The starting design is a 119-residue nanobody that sits with all three of its binding loops (CDRs) against a bacterial HTH crp-type domain-containing protein. All structures and binding effects here are model predictions, and experiments might show something different.

Target: MFNLEYFANDNYKVLKFLYDNQIQVKDEYYIVLSQQEIADMVQFSKLKTNGIMQELREKGFIANYENKRRKYVITDIGYKVIELMSKIR

Starting binder: EVQLVESGGGVVQPGGSLRLSCAASGFTFSPAIMYWYRQAAGIERELIASILFTGKANYVDSVKGRFTISRDNSENTMYLQMNSLRAEDTGLYYCAAKTITADGSNTYWGQGTLVTVSS

Computed backbone of the complex, before any changes:
């Protein structure tokens, strides 16, 4: 069981934003946004956003798609966080 | 062991309806992206609908407005309601699931259920 406390605040805001902004191409769902674009849209600083994105990737909630810097996928445990947080709310 | 078992296929007249089911086991269902594909004789398998854990769904144009994908995460089951069926809807209908980790993705397939639209 992952630590939901980590997602109580800004970390979840970023993850949920990524989920809401996924696009579908054929059978693939991914995000095509730069970290600056993500920062602007969630209204965080670039430094804060980059830190959150790095931690989400290091903890395995997202990954880079096709090794592109601007393409991200949400992993199963990332999706599970969104599911569990939606039940608490 | 991952299992996806489709059911509900059959023979129906044009304009008729069918409801397909896909029962899933052997993996964590709720976070998985779920899909329906179909394959007509001599043609590559084609994606027709997909659904995220929230129920957010996408369709190809040829089925939009006629087919409805849904899922029940508490029952580990996905559905396809097919209305206004046409002869070109004839084919083998497959359930698929995609699971994603930091290291990559896996796609699991069912065996398919046959839908025949014939007068």
């Amino acid at each position: 069981m992952f630590n939901l406390e980590y997602f109580a605040n800004d970390n979840y805001k970023v993850l949920k934003f990524l989920y809401d902004n996924q696009i579908q191409v054929k059978d693939e769902y991914y995000i095509v946004l730069s970290q600056q674009e993500i920062a602007d849209m969630v209204q965080f600083s670039k430094l804060k956003t980059n830190g959150i994105m790095q931690e989400l990737r290091e903890k395995g909630f997202i990954a880079n798609y096709e090794n592109k810097r601007r393409k991200y996928v949400i992993t199963d445990i990332g999706y599970k966080v969104i599911e569990l947080m939606s039940k608490i709310r | 062991e991952v299992q996806l078992v489709e059911s509900g296929g059959g023979v129906v007249q044009p304009g008729g309806s069918l409801r397909l089911s896909c029962a899933a086991s052997g993996f964590t269902f709720s976070p998985a992206i779920m899909y329906w594909y179909r394959q007509a004789a001599g043609i590559e398998r084609e994606l027709i609908a997909s659904i995220l854990f929230t129920g957010k769904a996408n369709y190809v144009d040829s089925v939009k407005g006629r087919f409805t994908i849904s899922r029940d995460n508490s029952e580990n089951t996905m559905y396809l309601q097919m209305n206004s069926l046409r002869a070109e809807d004839t084919g083998l209908y497959y359930c698929a699931a995609k699971t994603i980790t930091a290291d990559g993705s896996n796609t699991y397939w069912g065996q398919g259920t046959l839908v025949t639209v014939s007068s």

Numbering runs sequentially along each chain, with no antibody scheme. The binder's CDR2 lies against target Tyr19, Gln24 and Tyr29 and the helix carrying Tyr79. CDR1 and CDR3 both reach target Asp27, in a loop, and Asp76, at the start of that helix. This is the first working design, and substitutions carry forward only when they improve on it.

## Design 1: S30R and A102P

The predicted effect of S30R with A102P is a large reduction in binding. Binder Ser30 hydrogen-bonds to target Lys80 and Glu83, while Ala102 only grazes the target. Arginine may be repelled by the lysine, or proline may distort CDR3, but the variant has no reliable pose to check.

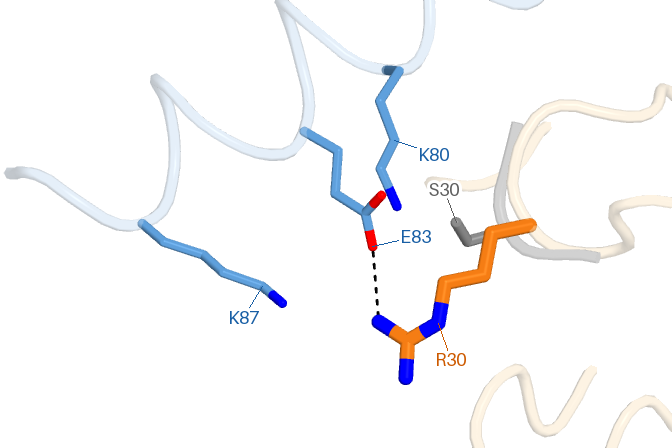
S30R beside target Lys80 and Glu83, with the old side chain gray, the new one orange and target residues blue. Dashes in these pictures mark polar contacts in a single prediction; the text counts only contacts that most of the models share.

## Design 2: S30G and S50N

From what the model says, S30G with S50N likely diminishes binding. The new placement is uncertain. Glycine cannot make Ser30's side-chain hydrogen bonds, and asparagine may be too long where binder Ser50 bonds to target Gln24 and Tyr29.

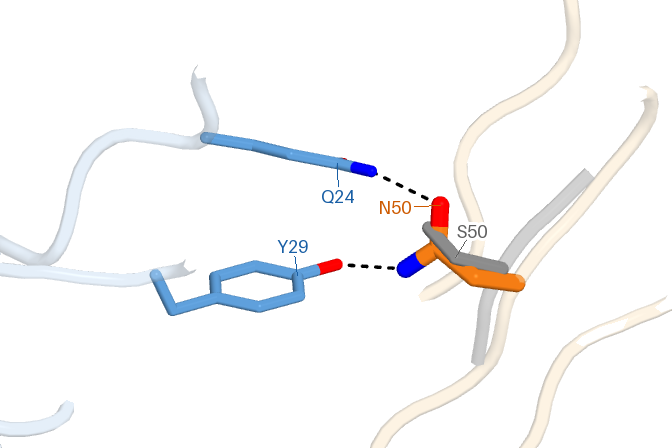
S50N beside target Gln24 and Tyr29.

## Design 3: Y35W and F53L

According to the prediction, the Y35W and F53L variant binds far worse than the working design. Binder Tyr35 hydrogen-bonds to the backbone of target Asp27, and binder Phe53 rests against target Tyr19, Tyr79, Ile82 and Glu83. No clear pose emerges, but losing either the hydroxyl or the phenyl ring could be costly.

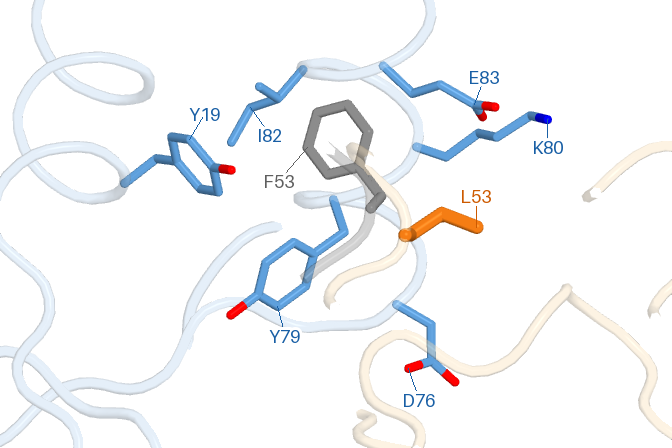
F53L among target Tyr19, Tyr79, Ile82 and Glu83.

## Design 4: F53K and K98N

After F53K and K98N, the binder is expected to bind much more loosely. Its Lys98 forms salt bridges with target Asp27 and Glu28, which neutral asparagine cannot do. Lysine at binder position 53 also brings charge to a largely hydrophobic patch. Without a dependable pose, either explanation is plausible.

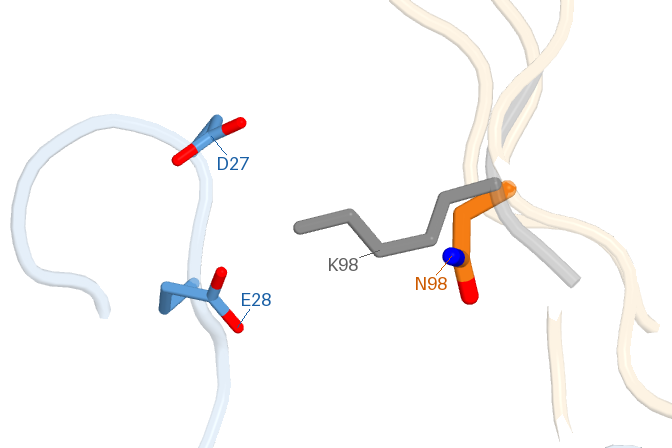
K98N, laid onto the earlier design's pose, beside target Asp27 and Glu28.

## Design 5: L52V and T101L

Judged against the working design, L52V with T101L sharply reduces predicted binding. Binder Leu52 nestles against target Tyr19 and Tyr29, whereas binder Thr101 only brushes target Thr75. The shorter valine may fit those rings poorly, though the model cannot place this variant with confidence.

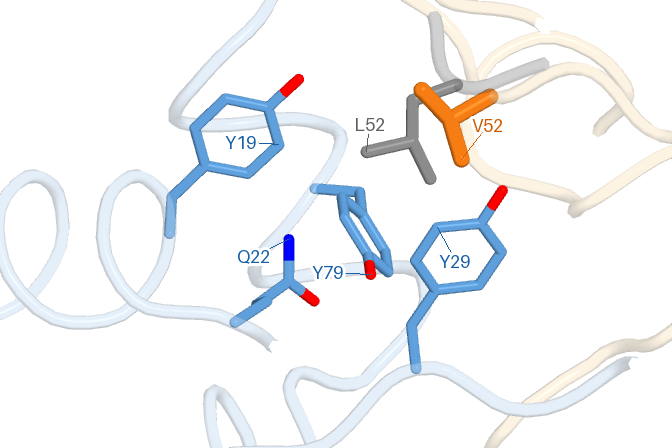
L52V among target Tyr19, Tyr29 and Tyr79.

## Design 6: I100M and A102V

The model suggests that I100M with A102V weakens binding. Binder Met100 keeps isoleucine's contact with target Thr75 and its backbone hydrogen bonds to target Asp76, and adds target Val73. Binder Val102 settles against target Gly60. These contacts do not explain the loss.

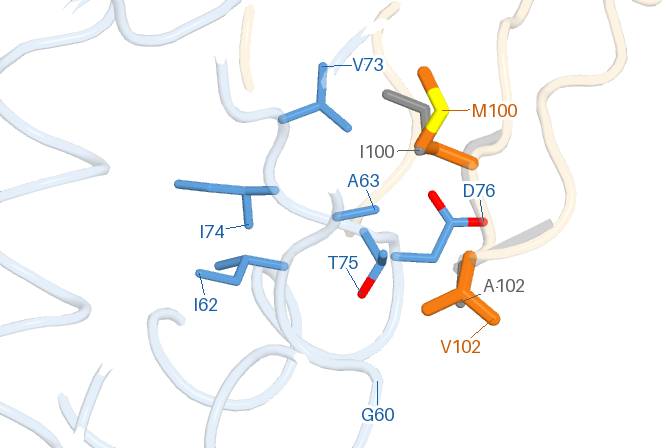
I100M and A102V near target Gly60, Val73, Thr75 and Asp76.

## Design 7: F29Y and K98R

The F29Y and K98R variant is predicted to bind far better, and it becomes the working design. Binder Phe29 had no steady contact, but its replacement leans on target Ile77. Binder Arg98 holds target Asp27 as lysine did, without the bridge to Glu28.

Contacts shift along CDR1 too. Binder Ala32 gains a backbone hydrogen bond to target Asp76 and touches target Tyr79, while binder Ser30 and Pro31 lose contacts. A reseated loop may explain the gain, though neither substitution is tested alone.

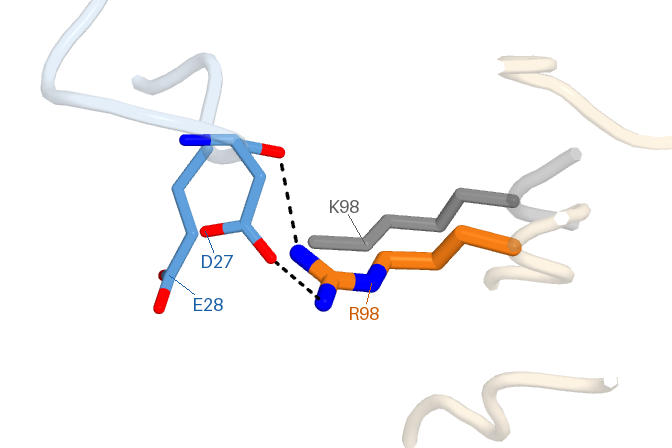
K98R beside target Asp27 and Glu28.

## Design 8: I33G and L52T

After I33G and L52T, modelled binding is much looser. Binder Ile33 and Leu52 both cover target Tyr29, and the leucine also reaches target Tyr19 and Tyr79. The variant's pose is unresolved, but glycine and a small polar threonine probably strip away much of this hydrophobic cover.

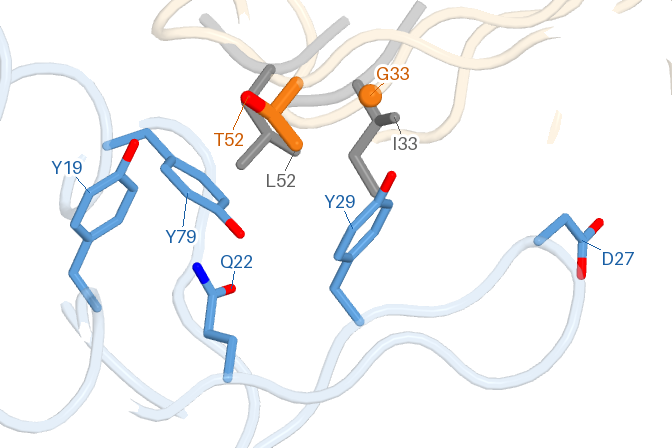
L52T and I33G near target Tyr19, Tyr29 and Tyr79.

## Design 9: T54G and R98K

The computed effect of T54G with R98K is a large drop in binding. Binder Gly54 hydrogen-bonds to target Tyr19 through its backbone but loses threonine's packing against target Tyr19 and Ile82. Binder Lys98 pairs with target Glu28 instead of Asp27. Binder Tyr37 also lets go of Asp27, and binder Leu52 of Tyr19, so two patches appear to loosen together.

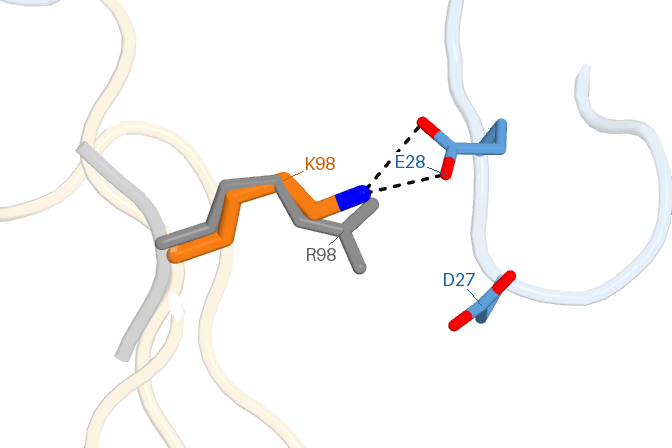
R98K beside target Asp27 and Glu28.

## Design 10: Y29R and N58E

Going by the model, Y29R with N58E likely has little effect on binding, so the working design stays. Binder Arg29 touches target Ile77 as tyrosine did, perhaps through its long carbon stem. Binder Glu58 lies against target Gln24 and Tyr29 without asparagine's hydrogen bonds. Both positions may be tolerant, or the effects may cancel.

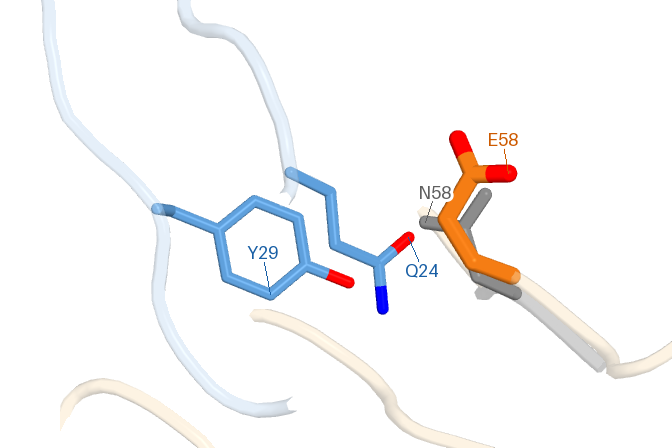
N58E beside target Gln24 and Tyr29.

## Design 11: T54W and I100T

According to the prediction, the T54W and I100T variant binds far worse. Tryptophan may crowd the spot where binder Thr54 bonds to target Tyr19, and threonine offers less hydrophobic surface than binder Ile100 to target Val73 and Thr75. No trustworthy pose confirms either idea.

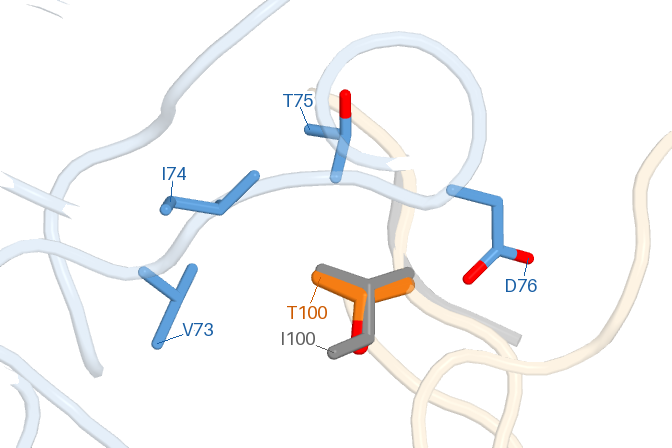
I100T near target Val73, Thr75 and Asp76.

## Design 12: A32V and F53Q

With A32V and F53Q, the binder is predicted to hold on much more weakly. Its Ala32 sits against target Asp76 and Tyr79, where valine may not fit. Glutamine removes the binder's aromatic ring from target Tyr79, Lys80 and Glu83. The resulting arrangement is uncertain.

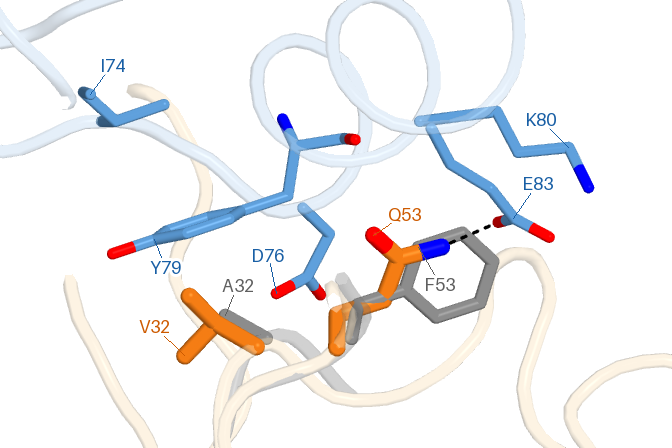
F53Q and A32V near target Asp76, Tyr79, Lys80 and Glu83.

## Design 13: T54D and R98K

The predicted effect of T54D with R98K is an improvement in binding, and both enter the working design. Binder Asp54 keeps a hydrogen bond and packing with target Tyr19, and binder Lys98 keeps both links to target Asp27. The binder's Ile33, Leu47 and Phe53 gain contacts with target Tyr79, Lys26 and Tyr19 respectively, while its Ala32 releases target Asp76 and its Leu52 leaves target Tyr79.

This design differs from design 9 only at position 54, so aspartate is clearly favored over glycine there, perhaps because its side chain steadies CDR2 against target Tyr19.

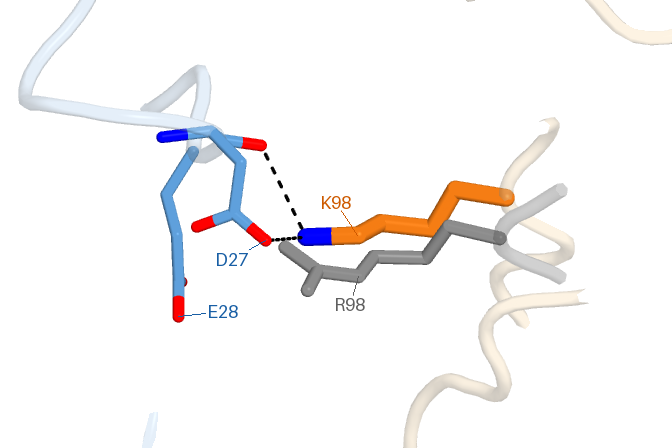
R98K with target Asp27 and Glu28.

## Design 14: F53D and N58G

From what the model says, F53D with N58G likely diminishes binding greatly. Aspartate would replace binder Phe53's ring with a negative charge near target Glu83, and glycine removes the side chain bonding to target Gln24. Lost packing and repulsion are plausible causes, although no firm pose emerges.

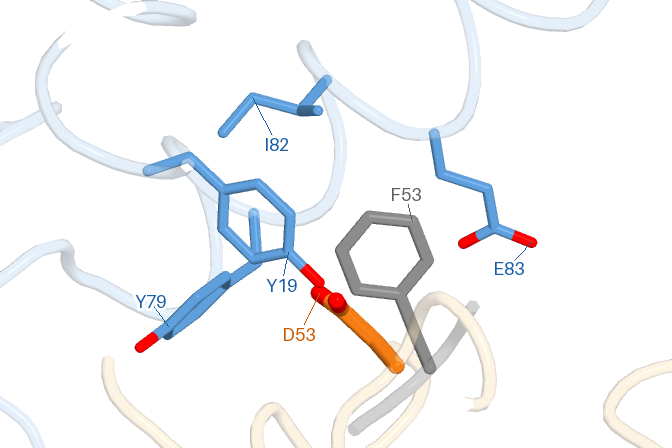
F53D, laid onto the earlier design's pose, among target Tyr19, Tyr79, Ile82 and Glu83.

## Design 15: I100W and A102I

The I100W and A102I variant is computed to bind far worse than the working design. Binder Trp100 keeps the backbone bonds to target Asp76 and adds target Tyr65 and Val73, while position 102 still only skims the target. Binder Lys98 loses its hydrogen bond to target Asp27, hinting that bulk displaces CDR3, but the contacts hardly explain so large a loss.

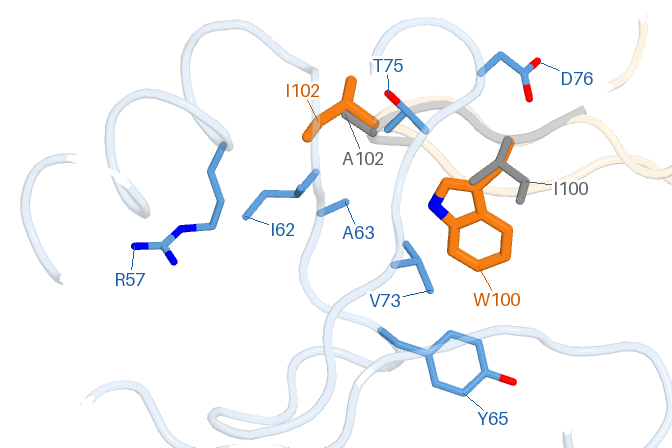
I100W and A102I near target Ala63, Tyr65, Val73, Thr75 and Asp76.

## Design 16: L52V and K56Y

After L52V and K56Y, binding is expected to be much looser. Binder Val52 touches target Tyr29 and Tyr79 but no longer Tyr19, and binder Tyr56 gives up lysine's salt bridge to target Asp20. Binder Phe53 also loses target Tyr19 and Ile82, suggesting that the disturbance spreads through CDR2.

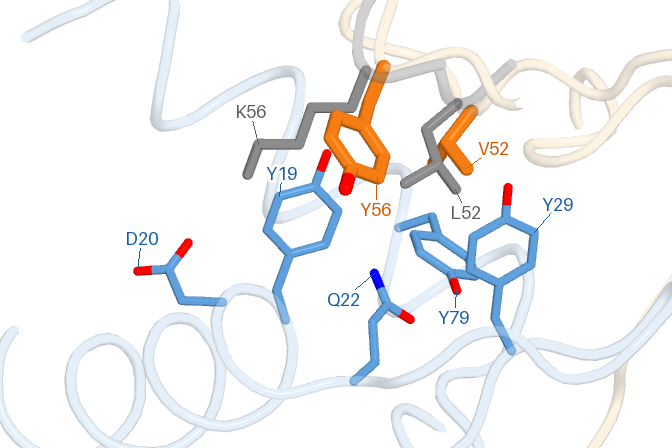
L52V and K56Y near target Tyr19, Asp20, Tyr29 and Tyr79.

## Design 17: S50Y and D54F

The modelled effect of S50Y with D54F is a steep reduction in binding. Binder Ser50 hydrogen-bonds to target Gln24 and Tyr29, and binder Asp54 to target Tyr19. Large rings probably crowd these compact polar sites, though the variant cannot be placed reliably.

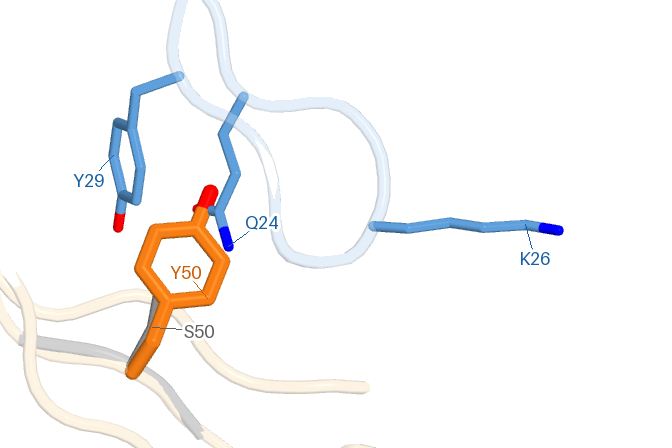
S50Y, laid onto the earlier design's pose, near target Gln24, Lys26 and Tyr29.

## What this target wants

The best design overall is design 13, predicted to bind far better than the start. It carries F29Y and T54D, with position 98 back at lysine.

Final binder: EVQLVESGGGVVQPGGSLRLSCAASGFTYSPAIMYWYRQAAGIERELIASILFDGKANYVDSVKGRFTISRDNSENTMYLQMNSLRAEDTGLYYCAAKTITADGSNTYWGQGTLVTVSS

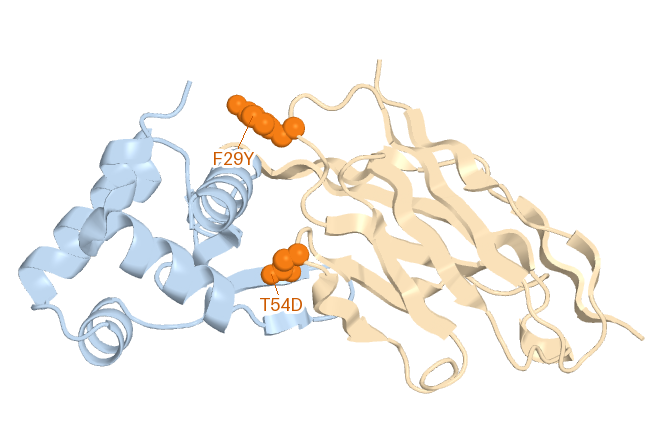
The final complex, with the target pale blue, the binder pale orange and the F29Y and T54D side chains as orange spheres.

The predictions favor a hydrophobic center, with binder Ile33, Leu52 and an aromatic Phe53 covering target Tyr19, Tyr29 and Tyr79. Beside it, they favor compact hydrogen-bonding side chains at binder positions 50 and 54. Target Asp27 is met by a positive residue at binder position 98 and by binder Tyr35 and Tyr37, while binder Lys56 pairs with target Asp20. Binder Ile100 bonds through its backbone to target Asp76, and either tyrosine or arginine at binder position 29 can reach target Ile77.

Because the substitutions come in pairs, most single-position lessons are inferences. Still, the predictions argue against shrinking the hydrophobic center or making it polar, putting glycine at binder position 54, placing large rings at 50 or 54, and adding bulk at 100 and 102 just to touch more of the target.